# Minibinder substitutions against an Amycolatopsis ClpS domain protein

The site on this ClpS core domain-containing protein from Amycolatopsis poses a problem of mixed chemistry. Its helices present aromatic and small aliphatic side chains among charged and polar ones, and the adjoining loop is largely polar. A binder has to cover the greasy surface without stranding polar groups that give up water.

Target sequence: MEAERHWAVVVHNDDANTHAGVAYVVGRVFGLPVDRGFEFADDVHESGSSVLTWCSTQDTAEDLVARLQVHGLHATVGIPS

Starting binder, 85 residues: SDEELIKLIIKVGKNYIKKSPISKALEKLSKIPSKKLFKLLKKFKDYPVLQEVLEDVKENIGNPEIVAAAAVYATDLAVKIDKAQ

Co-folded model of the target and the binder:
């Protein structure tokens, strides 16, 4: 029942980070290939924010957000609307 | 040695020529003179996040794409820290 709820890990655009900075951190924290990380960074820049992944538990999403924040990214946990 | 890793990421970052999403970031990096970039990265090398980047470079030394991306990130981070001070 609770397993179908998904907690979004959302990365937001900010002026302090470049596309490469977002791409590198997301790739290393989430384990994406470099080219996939840059594609995600493009989405963040173009859309203002983008969902990195969906987690089945809030704890997992908060852990990923915290790891992204340690590297200076603007990240939050979102709940599906 | 941290200094040798810094010299490596500068060298790889400035010489990495590829048609990929990283190209714009590498262009910005190449506009900073190497001596200035070395001084900047050395100044902040003991910050935990920068140490993590240097360790990642050490572990991925044979992958120039990762090293080039690390160079861009470390540079952006160091510039940001420097401006905040």
């Amino acid at each position: 029942m609770e397993a179908e709820r998904h907690w979004a890990v959302v990365v937001h655009n900010d002026d302090a980070n470049t596309h490469a900075g977002v791409a590198y951190v997301v790739g290393r924290v989430f384990g994406l290939p470099v080219d996939r990380g840059f594609e995600f960074a493009d989405d963040v820049h173009e859309s203002g924010s983008s969902v990195l992944t969906w987690c089945s538990t809030q704890d997992t999403a908060e852990d990923l957000v915290a790891r992204l924040q340690v590297h200076g990214l603007h990240a939050t946990v979102g709940i599906p609307s | 040695s941290d200094e040798e890793l810094i010299k490596l990421i500068i060298k790889v970052g400035k010489n990495y020529i590829k048609k990929s999403p990283i190209s714009k970031a590498l262009e910005k990096l190449s506009k900073i003179p190497s001596k200035k970039l070395f001084k900047l990265l050395k100044k902040f090398k003991d910050y935990p996040v920068l140490q993590e980047v240097l360790e990642d470079v050490k572990e991925n030394i044979g992958n120039p794409e990762i090293v080039a991306a690390a160079a861009v990130y470390a540079t952006d981070l160091a510039v940001k820290i420097d401006k905040a001070q």

All structures and binding outcomes here are predictions from modelled interfaces, not measurements. Substitutions are always in the binder, and each variant is built on and compared with the running best.

## Val53Ile and Val72Lys

Val53Ile with Val72Lys appears to compromise predicted binding severely. In the starting binder, Val53 grazes target Tyr24 and Val72 rests against target Ala20. The variant has no reliable pose. A charged lysine may suit that nonpolar contact poorly, although the extra bulk at 53 could also matter.

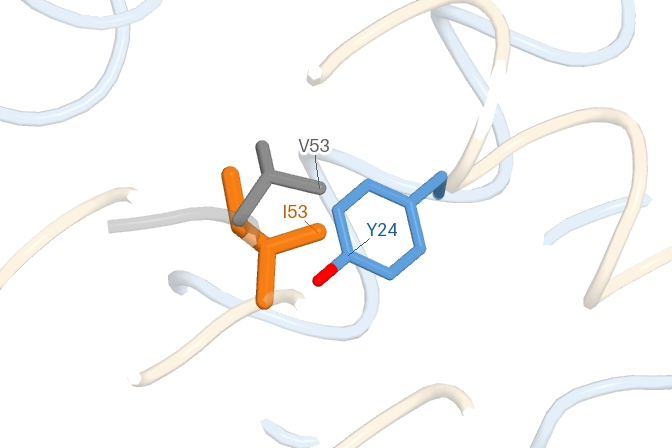
Val53Ile beside target Tyr24, with the old side chain gray, the new one orange and target residues blue. Only one of the repeated predictions is pictured each time, with dashes for its possible hydrogen bonds; only those that persist from model to model count as bonds in the text.

## Glu65Arg, Tyr73His and Leu77Phe

Next come Glu65Arg, Tyr73His and Leu77Phe, which together help predicted binding greatly. Glu65 lies against target Val34, whereas Arg65 forms a salt bridge with target Asp35 and meets target Phe38. His73 keeps the tyrosine's contacts with target Gly21, Tyr24 and Val25, and hydrogen-bonds to the side chain of target His71 instead of its backbone. Phe77 also reaches that histidine, with which Leu77 has no steady contact.

The pose shifts: binder Tyr16 gains target Ala20, binder Ala25 and Leu26 gain target Thr18, and binder Pro21 and Ile22 leave target Phe38. Charge pairing and ring packing are plausible contributors, but none is isolated. All three substitutions carry forward.

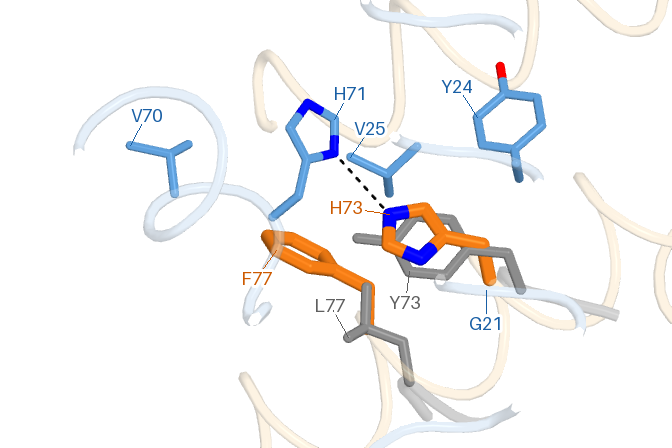
Tyr73His and Leu77Phe with target Gly21, Tyr24, Val25, Val70 and His71.

## Tyr16Val, Ala25Lys and Ala69Tyr

For Tyr16Val, Ala25Lys and Ala69Tyr, modelled binding is far weaker than that of the running best. Val16 loses target Ala20, and Lys25 only skims target Ala16 and Thr18, where alanine sits against the threonine. Tyr69 adds target Ala20 and Val34 to the alanine's partners, target Tyr24 and Phe38. Yet binder His73 loses target Gly21, so the larger ring may be propping the helix away.

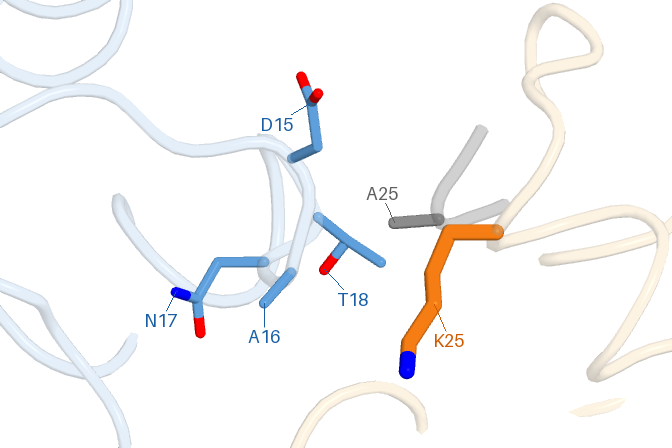
Ala25Lys beside the target loop from Asp15 to Thr18.

## Tyr16Phe, Ala25Lys and Glu52Ala

Tyr16Phe, Ala25Lys and Glu52Ala appear to undermine predicted binding badly, leaving no dependable pose. They remove the hydroxyl from the ring touching target Ala20, lengthen the side chain against target Thr18, and delete a carboxylate near target His71. Lys25 recurs from the previous variant, which makes it a suspect without proving it responsible.

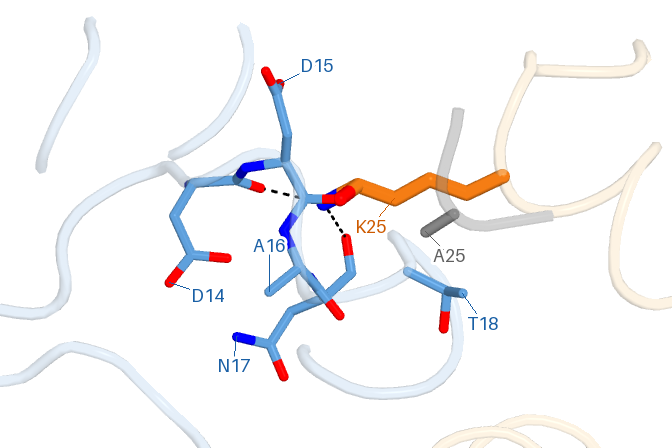
Ala25Lys with target residues Asp14 through Thr18.

## Ala25Gly and Ala69Leu

Consider Ala25Gly with Ala69Leu: the pair hurts predicted binding greatly. Gly25 lacks the methyl group that meets target Thr18, and glycine tends to loosen helices. Leu69, like tyrosine, spreads onto target Ala20 and Val34. Binder Lys24 gains a salt bridge to target Asp42, but binder Tyr16, Leu26 and Asp56 lose their packing against target Ala20, Thr18 and Tyr24, respectively. New contacts seem to come at the expense of the existing fit.

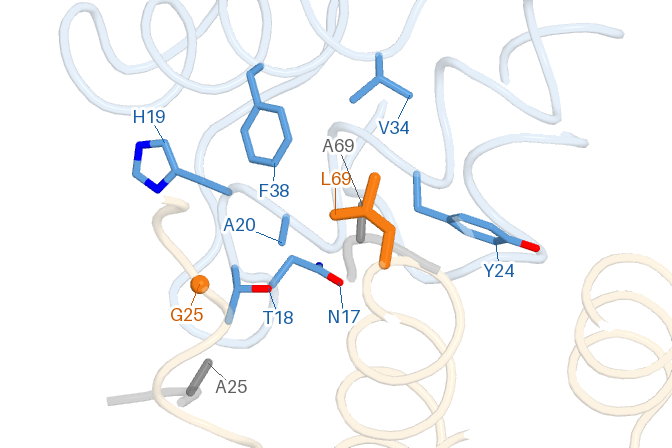
Ala69Leu and Ala25Gly with target Thr18, Ala20, Tyr24, Val34 and Phe38.

## Ala25His, Ile66Val and Asp76Ser

The Ala25His, Ile66Val and Asp76Ser variant has much weaker computed binding than the running best. His25 adds target Asp15 to the Thr18 contact, while the shorter Val66 keeps target Val34 but loses Arg28. Ser76, replacing a marginal contact, hydrogen-bonds to the backbone of target Ala16 as binder Lys80 stops doing so. These trades do not clearly explain so large a drop.

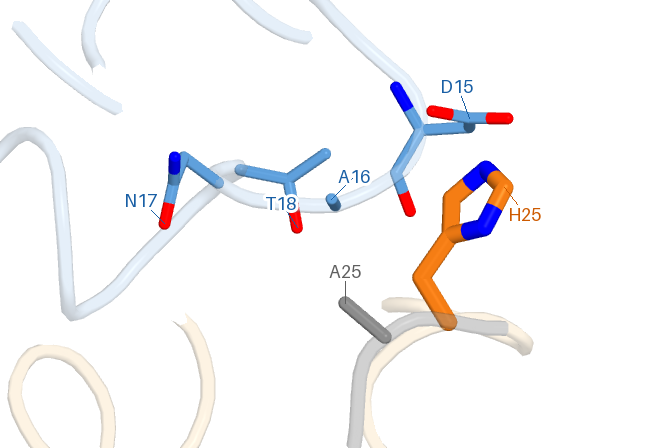
Ala25His beside target Asp15, Ala16, Asn17 and Thr18.

## Tyr16His, Asp56Tyr and Ala69Lys

Tyr16His, Asp56Tyr and Ala69Lys appear to cost much of the predicted binding, and the pose becomes uncertain. Tyr56 cannot reproduce the aspartate's salt bridge to target Arg28. Lys69 brings length and charge to a spot between target Tyr24 and Phe38, and His16 shrinks the ring facing target Ala20. Any of these could contribute.

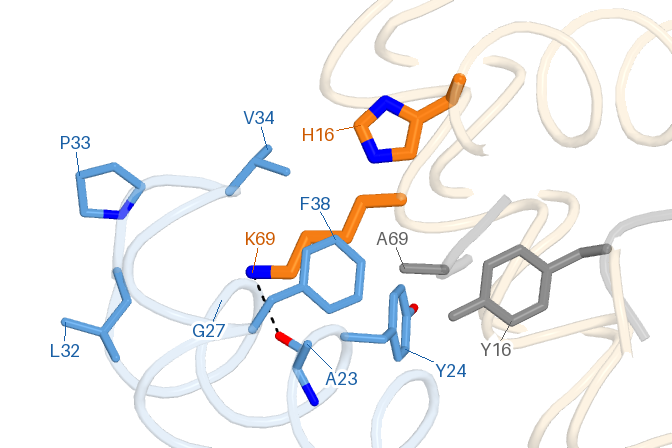
Ala69Lys and Tyr16His with target Tyr24, Val34 and Phe38.

## Glu4Ala and Ser23Asp

Turning to Glu4Ala and Ser23Asp, predicted binding is essentially unchanged. Neither original residue touches the target steadily, nor does Ala4. Asp23 gains a hydrogen bond to the backbone of target His19, while binder Ile66 loses target Arg28. The new bond may merely replace one with water. Neither substitution is kept.

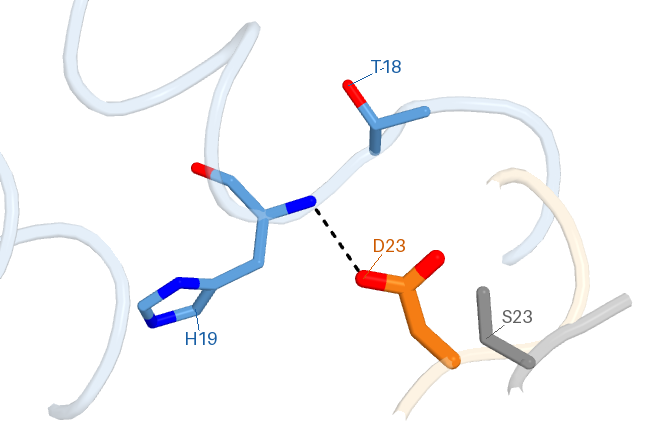
Ser23Asp beside target Thr18 and His19.

## Val49Arg and His73Tyr

With Val49Arg and His73Tyr, modelled binding falls far below the running best, and no trustworthy pose emerges. Both original residues contact target His71. The starting binder accommodates Tyr73, so tyrosine is not inherently incompatible with the site. It may suit the shifted pose less well, or arginine may disrupt the valine's compact nonpolar contact.

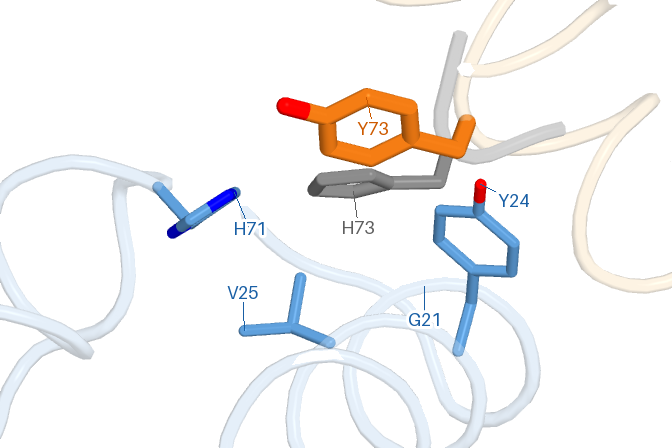
His73Tyr with target Gly21, Tyr24, Val25 and His71.

## Ile22Gly, Phe38Leu and His73Phe

Ile22Gly, Phe38Leu and His73Phe appear to weaken predicted binding sharply. Binder positions 22 and 38 have no steady target contact before or after, though they could affect the fold. Phe73 still touches target Tyr24, Val25 and His71, but loses target Gly21 and the hydrogen bond to His71, for which its ring has no polar atom.

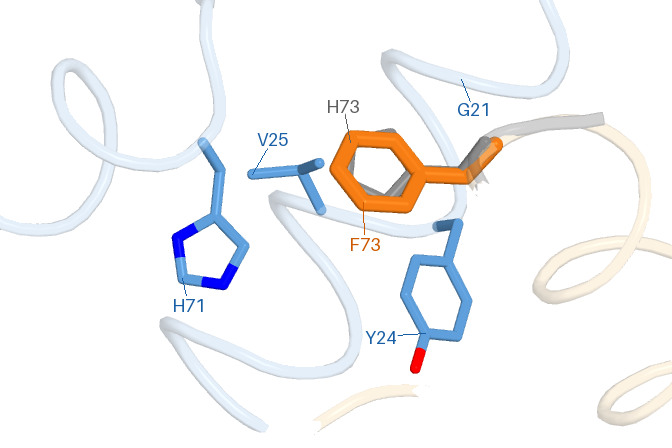
His73Phe among target Gly21, Tyr24, Val25 and His71.

## Asp56Gly and Ala70Val

Take Asp56Gly with Ala70Val, a combination that greatly hurts predicted binding and yields no credible pose. Glycine removes both the hydrogen bond to target Tyr24 and the salt bridge to target Arg28. Valine adds branching where binder Ala70 meets the same tyrosine, so lost polar pairing and crowding are both plausible causes.

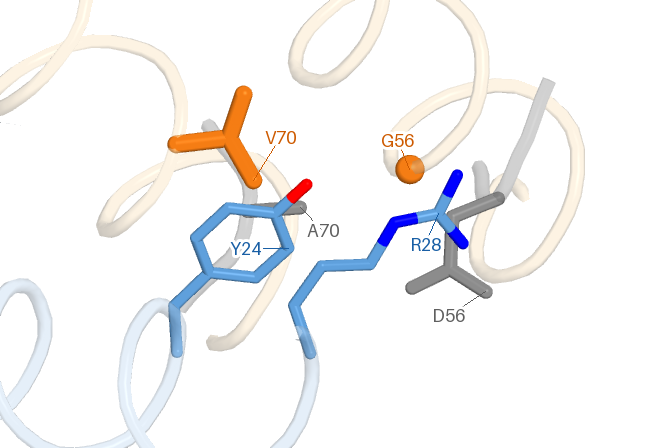
Asp56Gly and Ala70Val near target Tyr24 and Arg28.

## Glu52Asp and Val72Ile

For Glu52Asp with Val72Ile, computed binding is much weaker than the running best's. The shorter Asp52 loses the glutamate's light contacts with target Tyr24, Val29 and His71. Ile72 keeps target Ala20 but loses Thr18. The pose shifts, restoring binder Ile22 to target Phe38 while binder Tyr16, Ala25 and Leu26 disengage. Even conservative substitutions can apparently reseat this binder.

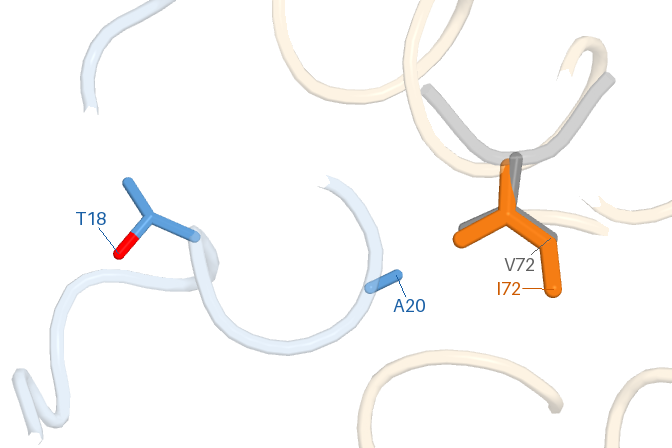
Val72Ile with target Thr18 and Ala20.

## Arg65Lys and His73Phe

Arg65Lys with His73Phe appears to reduce predicted binding steeply. Lys65 preserves the salt bridge to target Asp35 and the Phe38 contact, and adds target Val34. Phe73 again loses target Gly21 and the hydrogen bond to target His71. New hydrogen bonds from binder Asp76 and Lys80 do not compensate. The same losses with different companions suggest that the histidine matters.

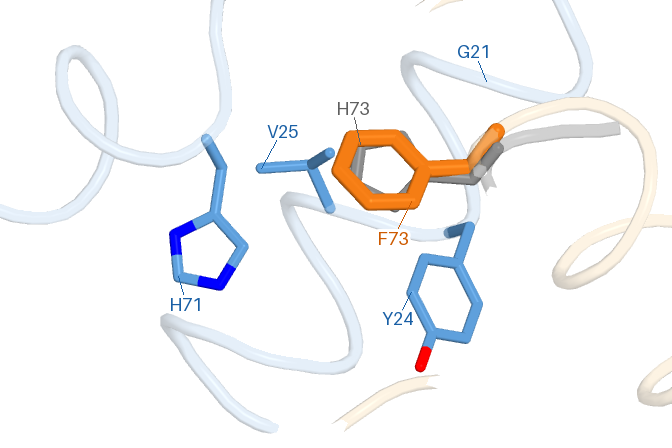
His73Phe with target Gly21, Tyr24, Val25 and His71.

## Lys24Pro and Leu26Thr

Next are Lys24Pro and Leu26Thr, which help predicted binding. Pro24 settles against target Asp15, which the lysine only brushes, and Thr26 keeps the leucine's contact with target Thr18. Binder Arg65 gains target Val34, while binder Ile66 loses target Arg28. Proline may stiffen the start of the binder's second helix, and threonine may suit the polar loop. Both carry forward.

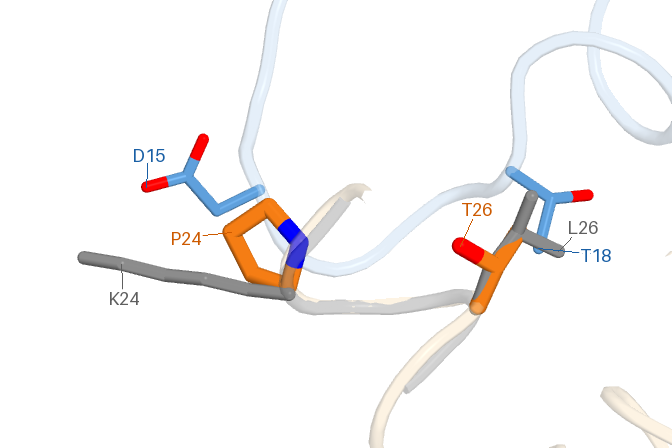
Leu26Thr and Lys24Pro beside target Asp15 and Thr18.

## Glu52Asn, Ala69Arg and Val72Ser

The Glu52Asn, Ala69Arg and Val72Ser variant is predicted to bind far more weakly than the running best. In that design, Glu52 hydrogen-bonds to target His71, Ala69 meets target Tyr24 and Phe38, and Val72 meets target Thr18 and Ala20. The pose shifts, and none of the replacements holds a steady contact. Polar groups at 69 and 72 probably match these small packing sites poorly.

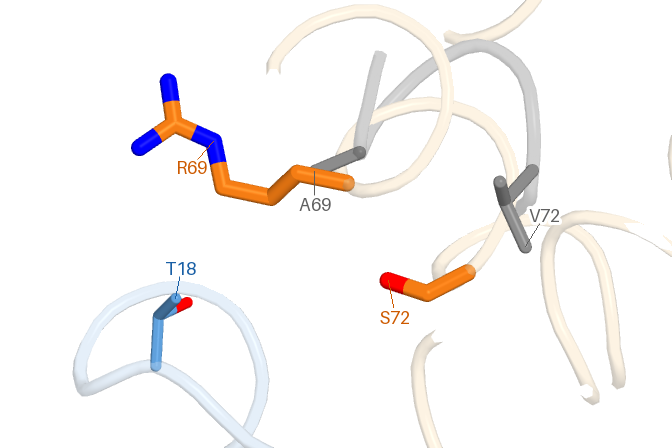
Ala69Arg and Val72Ser near target Thr18, with the old binder laid onto the new pose.

## Glu52Val and Ile66Thr

Glu52Val with Ile66Thr appears to impair predicted binding heavily. Val52 touches target Arg28 but cannot retain the hydrogen bond to target His71. The smaller, more polar Thr66 hardly reaches target Val34, against which isoleucine rests. Either loss could account for the drop.

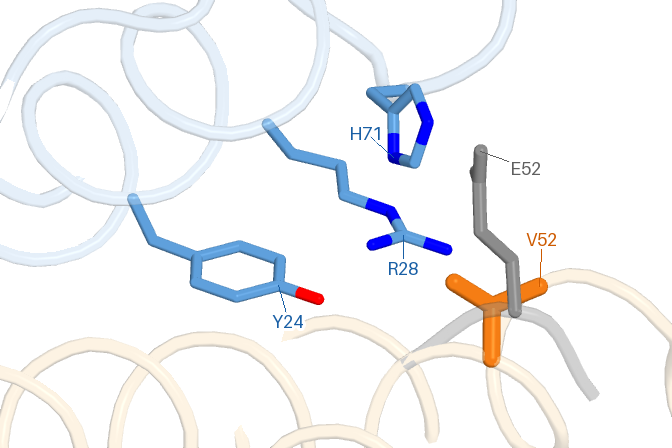
Glu52Val with target Tyr24, Arg28 and His71.

## Lys39Arg and Ile66Phe

Consider Lys39Arg with Ile66Phe, a pair that helps predicted binding. Binder position 39 makes no steady target contact with either residue. Phe66 retains target Val34 and adds Tyr24, while binder Glu52 gains target Arg28 and binder Arg65 loses Val34. Aromatic packing is the likelier explanation, consistent with the poor showing of variants carrying smaller residues at 66, though it is not tested alone. Both substitutions carry forward.

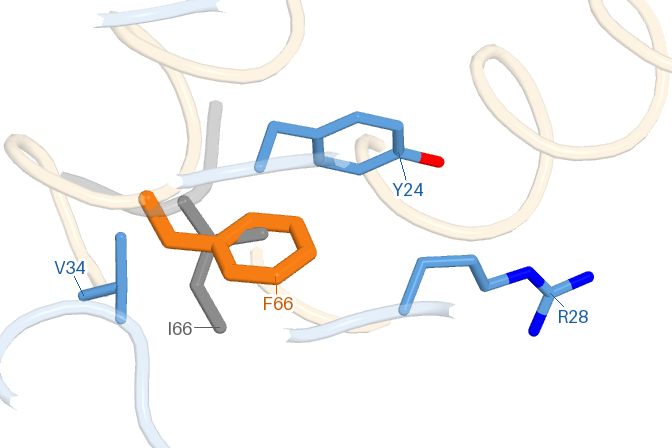
Ile66Phe with target Tyr24, Arg28 and Val34.

## Tyr16His and Asp56Glu

With Tyr16His and Asp56Glu, modelled binding is far weaker than that of the running best. His16 keeps target Phe38 but loses Ala20. Glu56 preserves the hydrogen bond to target Tyr24 and the salt bridge to target Arg28, yet no longer lies against the tyrosine. Binder Ala25 gains contacts with the target loop, but binder Glu52 loses its bond to target His71. Keeping the charge may not suffice when the geometry changes.

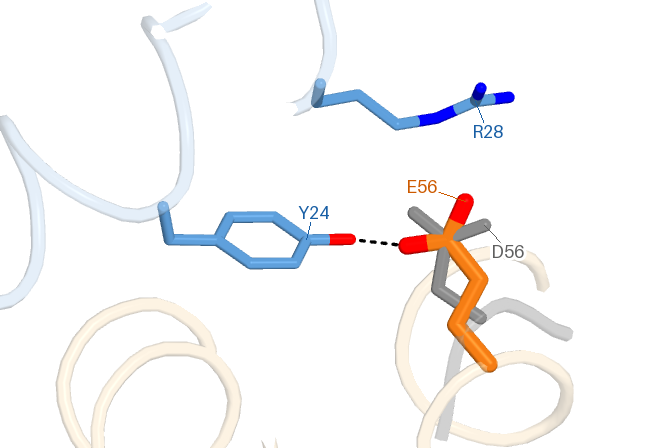
Asp56Glu with target Tyr24 and Arg28.

## What the target wants from a binder

The best design overall carries Lys24Pro, Leu26Thr, Lys39Arg, Glu65Arg, Ile66Phe, Tyr73His and Leu77Phe. Its interface is modelled with confidence, and its predicted binding is far stronger than the starting binder's.

Final sequence: SDEELIKLIIKVGKNYIKKSPISPATEKLSKIPSKKLFRLLKKFKDYPVLQEVLEDVKENIGNPRFVAAAAVHATDFAVKIDKAQ

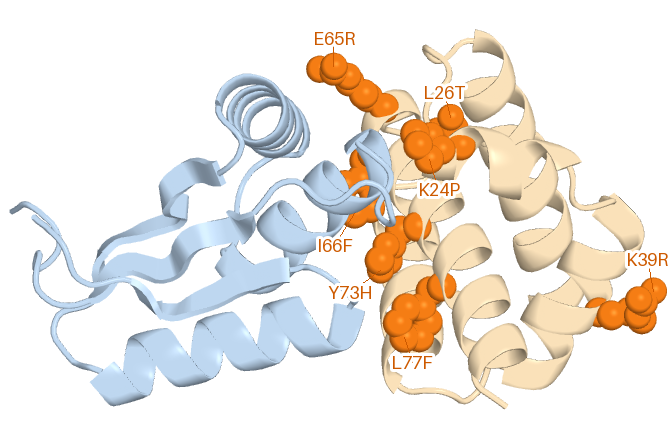
The final complex, with the target pale blue, the binder pale orange and side chains that differ from the start as orange spheres.

Substitutions are always tested in groups, so preferences at single positions are inferences. The predictions favor surrounding target Tyr24 with an aromatic ring at binder position 66, alanines at 69 and 70, Val53 and a short, hydrogen-bonding Asp56. Around target His71, they favor a polar ring at 73, nonpolar Val49 and Phe77, and the reach of Glu52. Binder Glu52 and Asp56 pair with target Arg28, and binder Arg65 pairs with target Asp35.

Along the target loop, the predictions favor compact Pro24, Ala25, Thr26 and Val72, with Lys80 supplying hydrogen bonds and Tyr16 spanning target Ala20 and Phe38 nearby. They disfavor bulk or charge at binder positions 25, 69 and 72, glycine at 25, smaller side chains at 16 and 66, phenylalanine at 73, and replacing either acid at 52 or 56.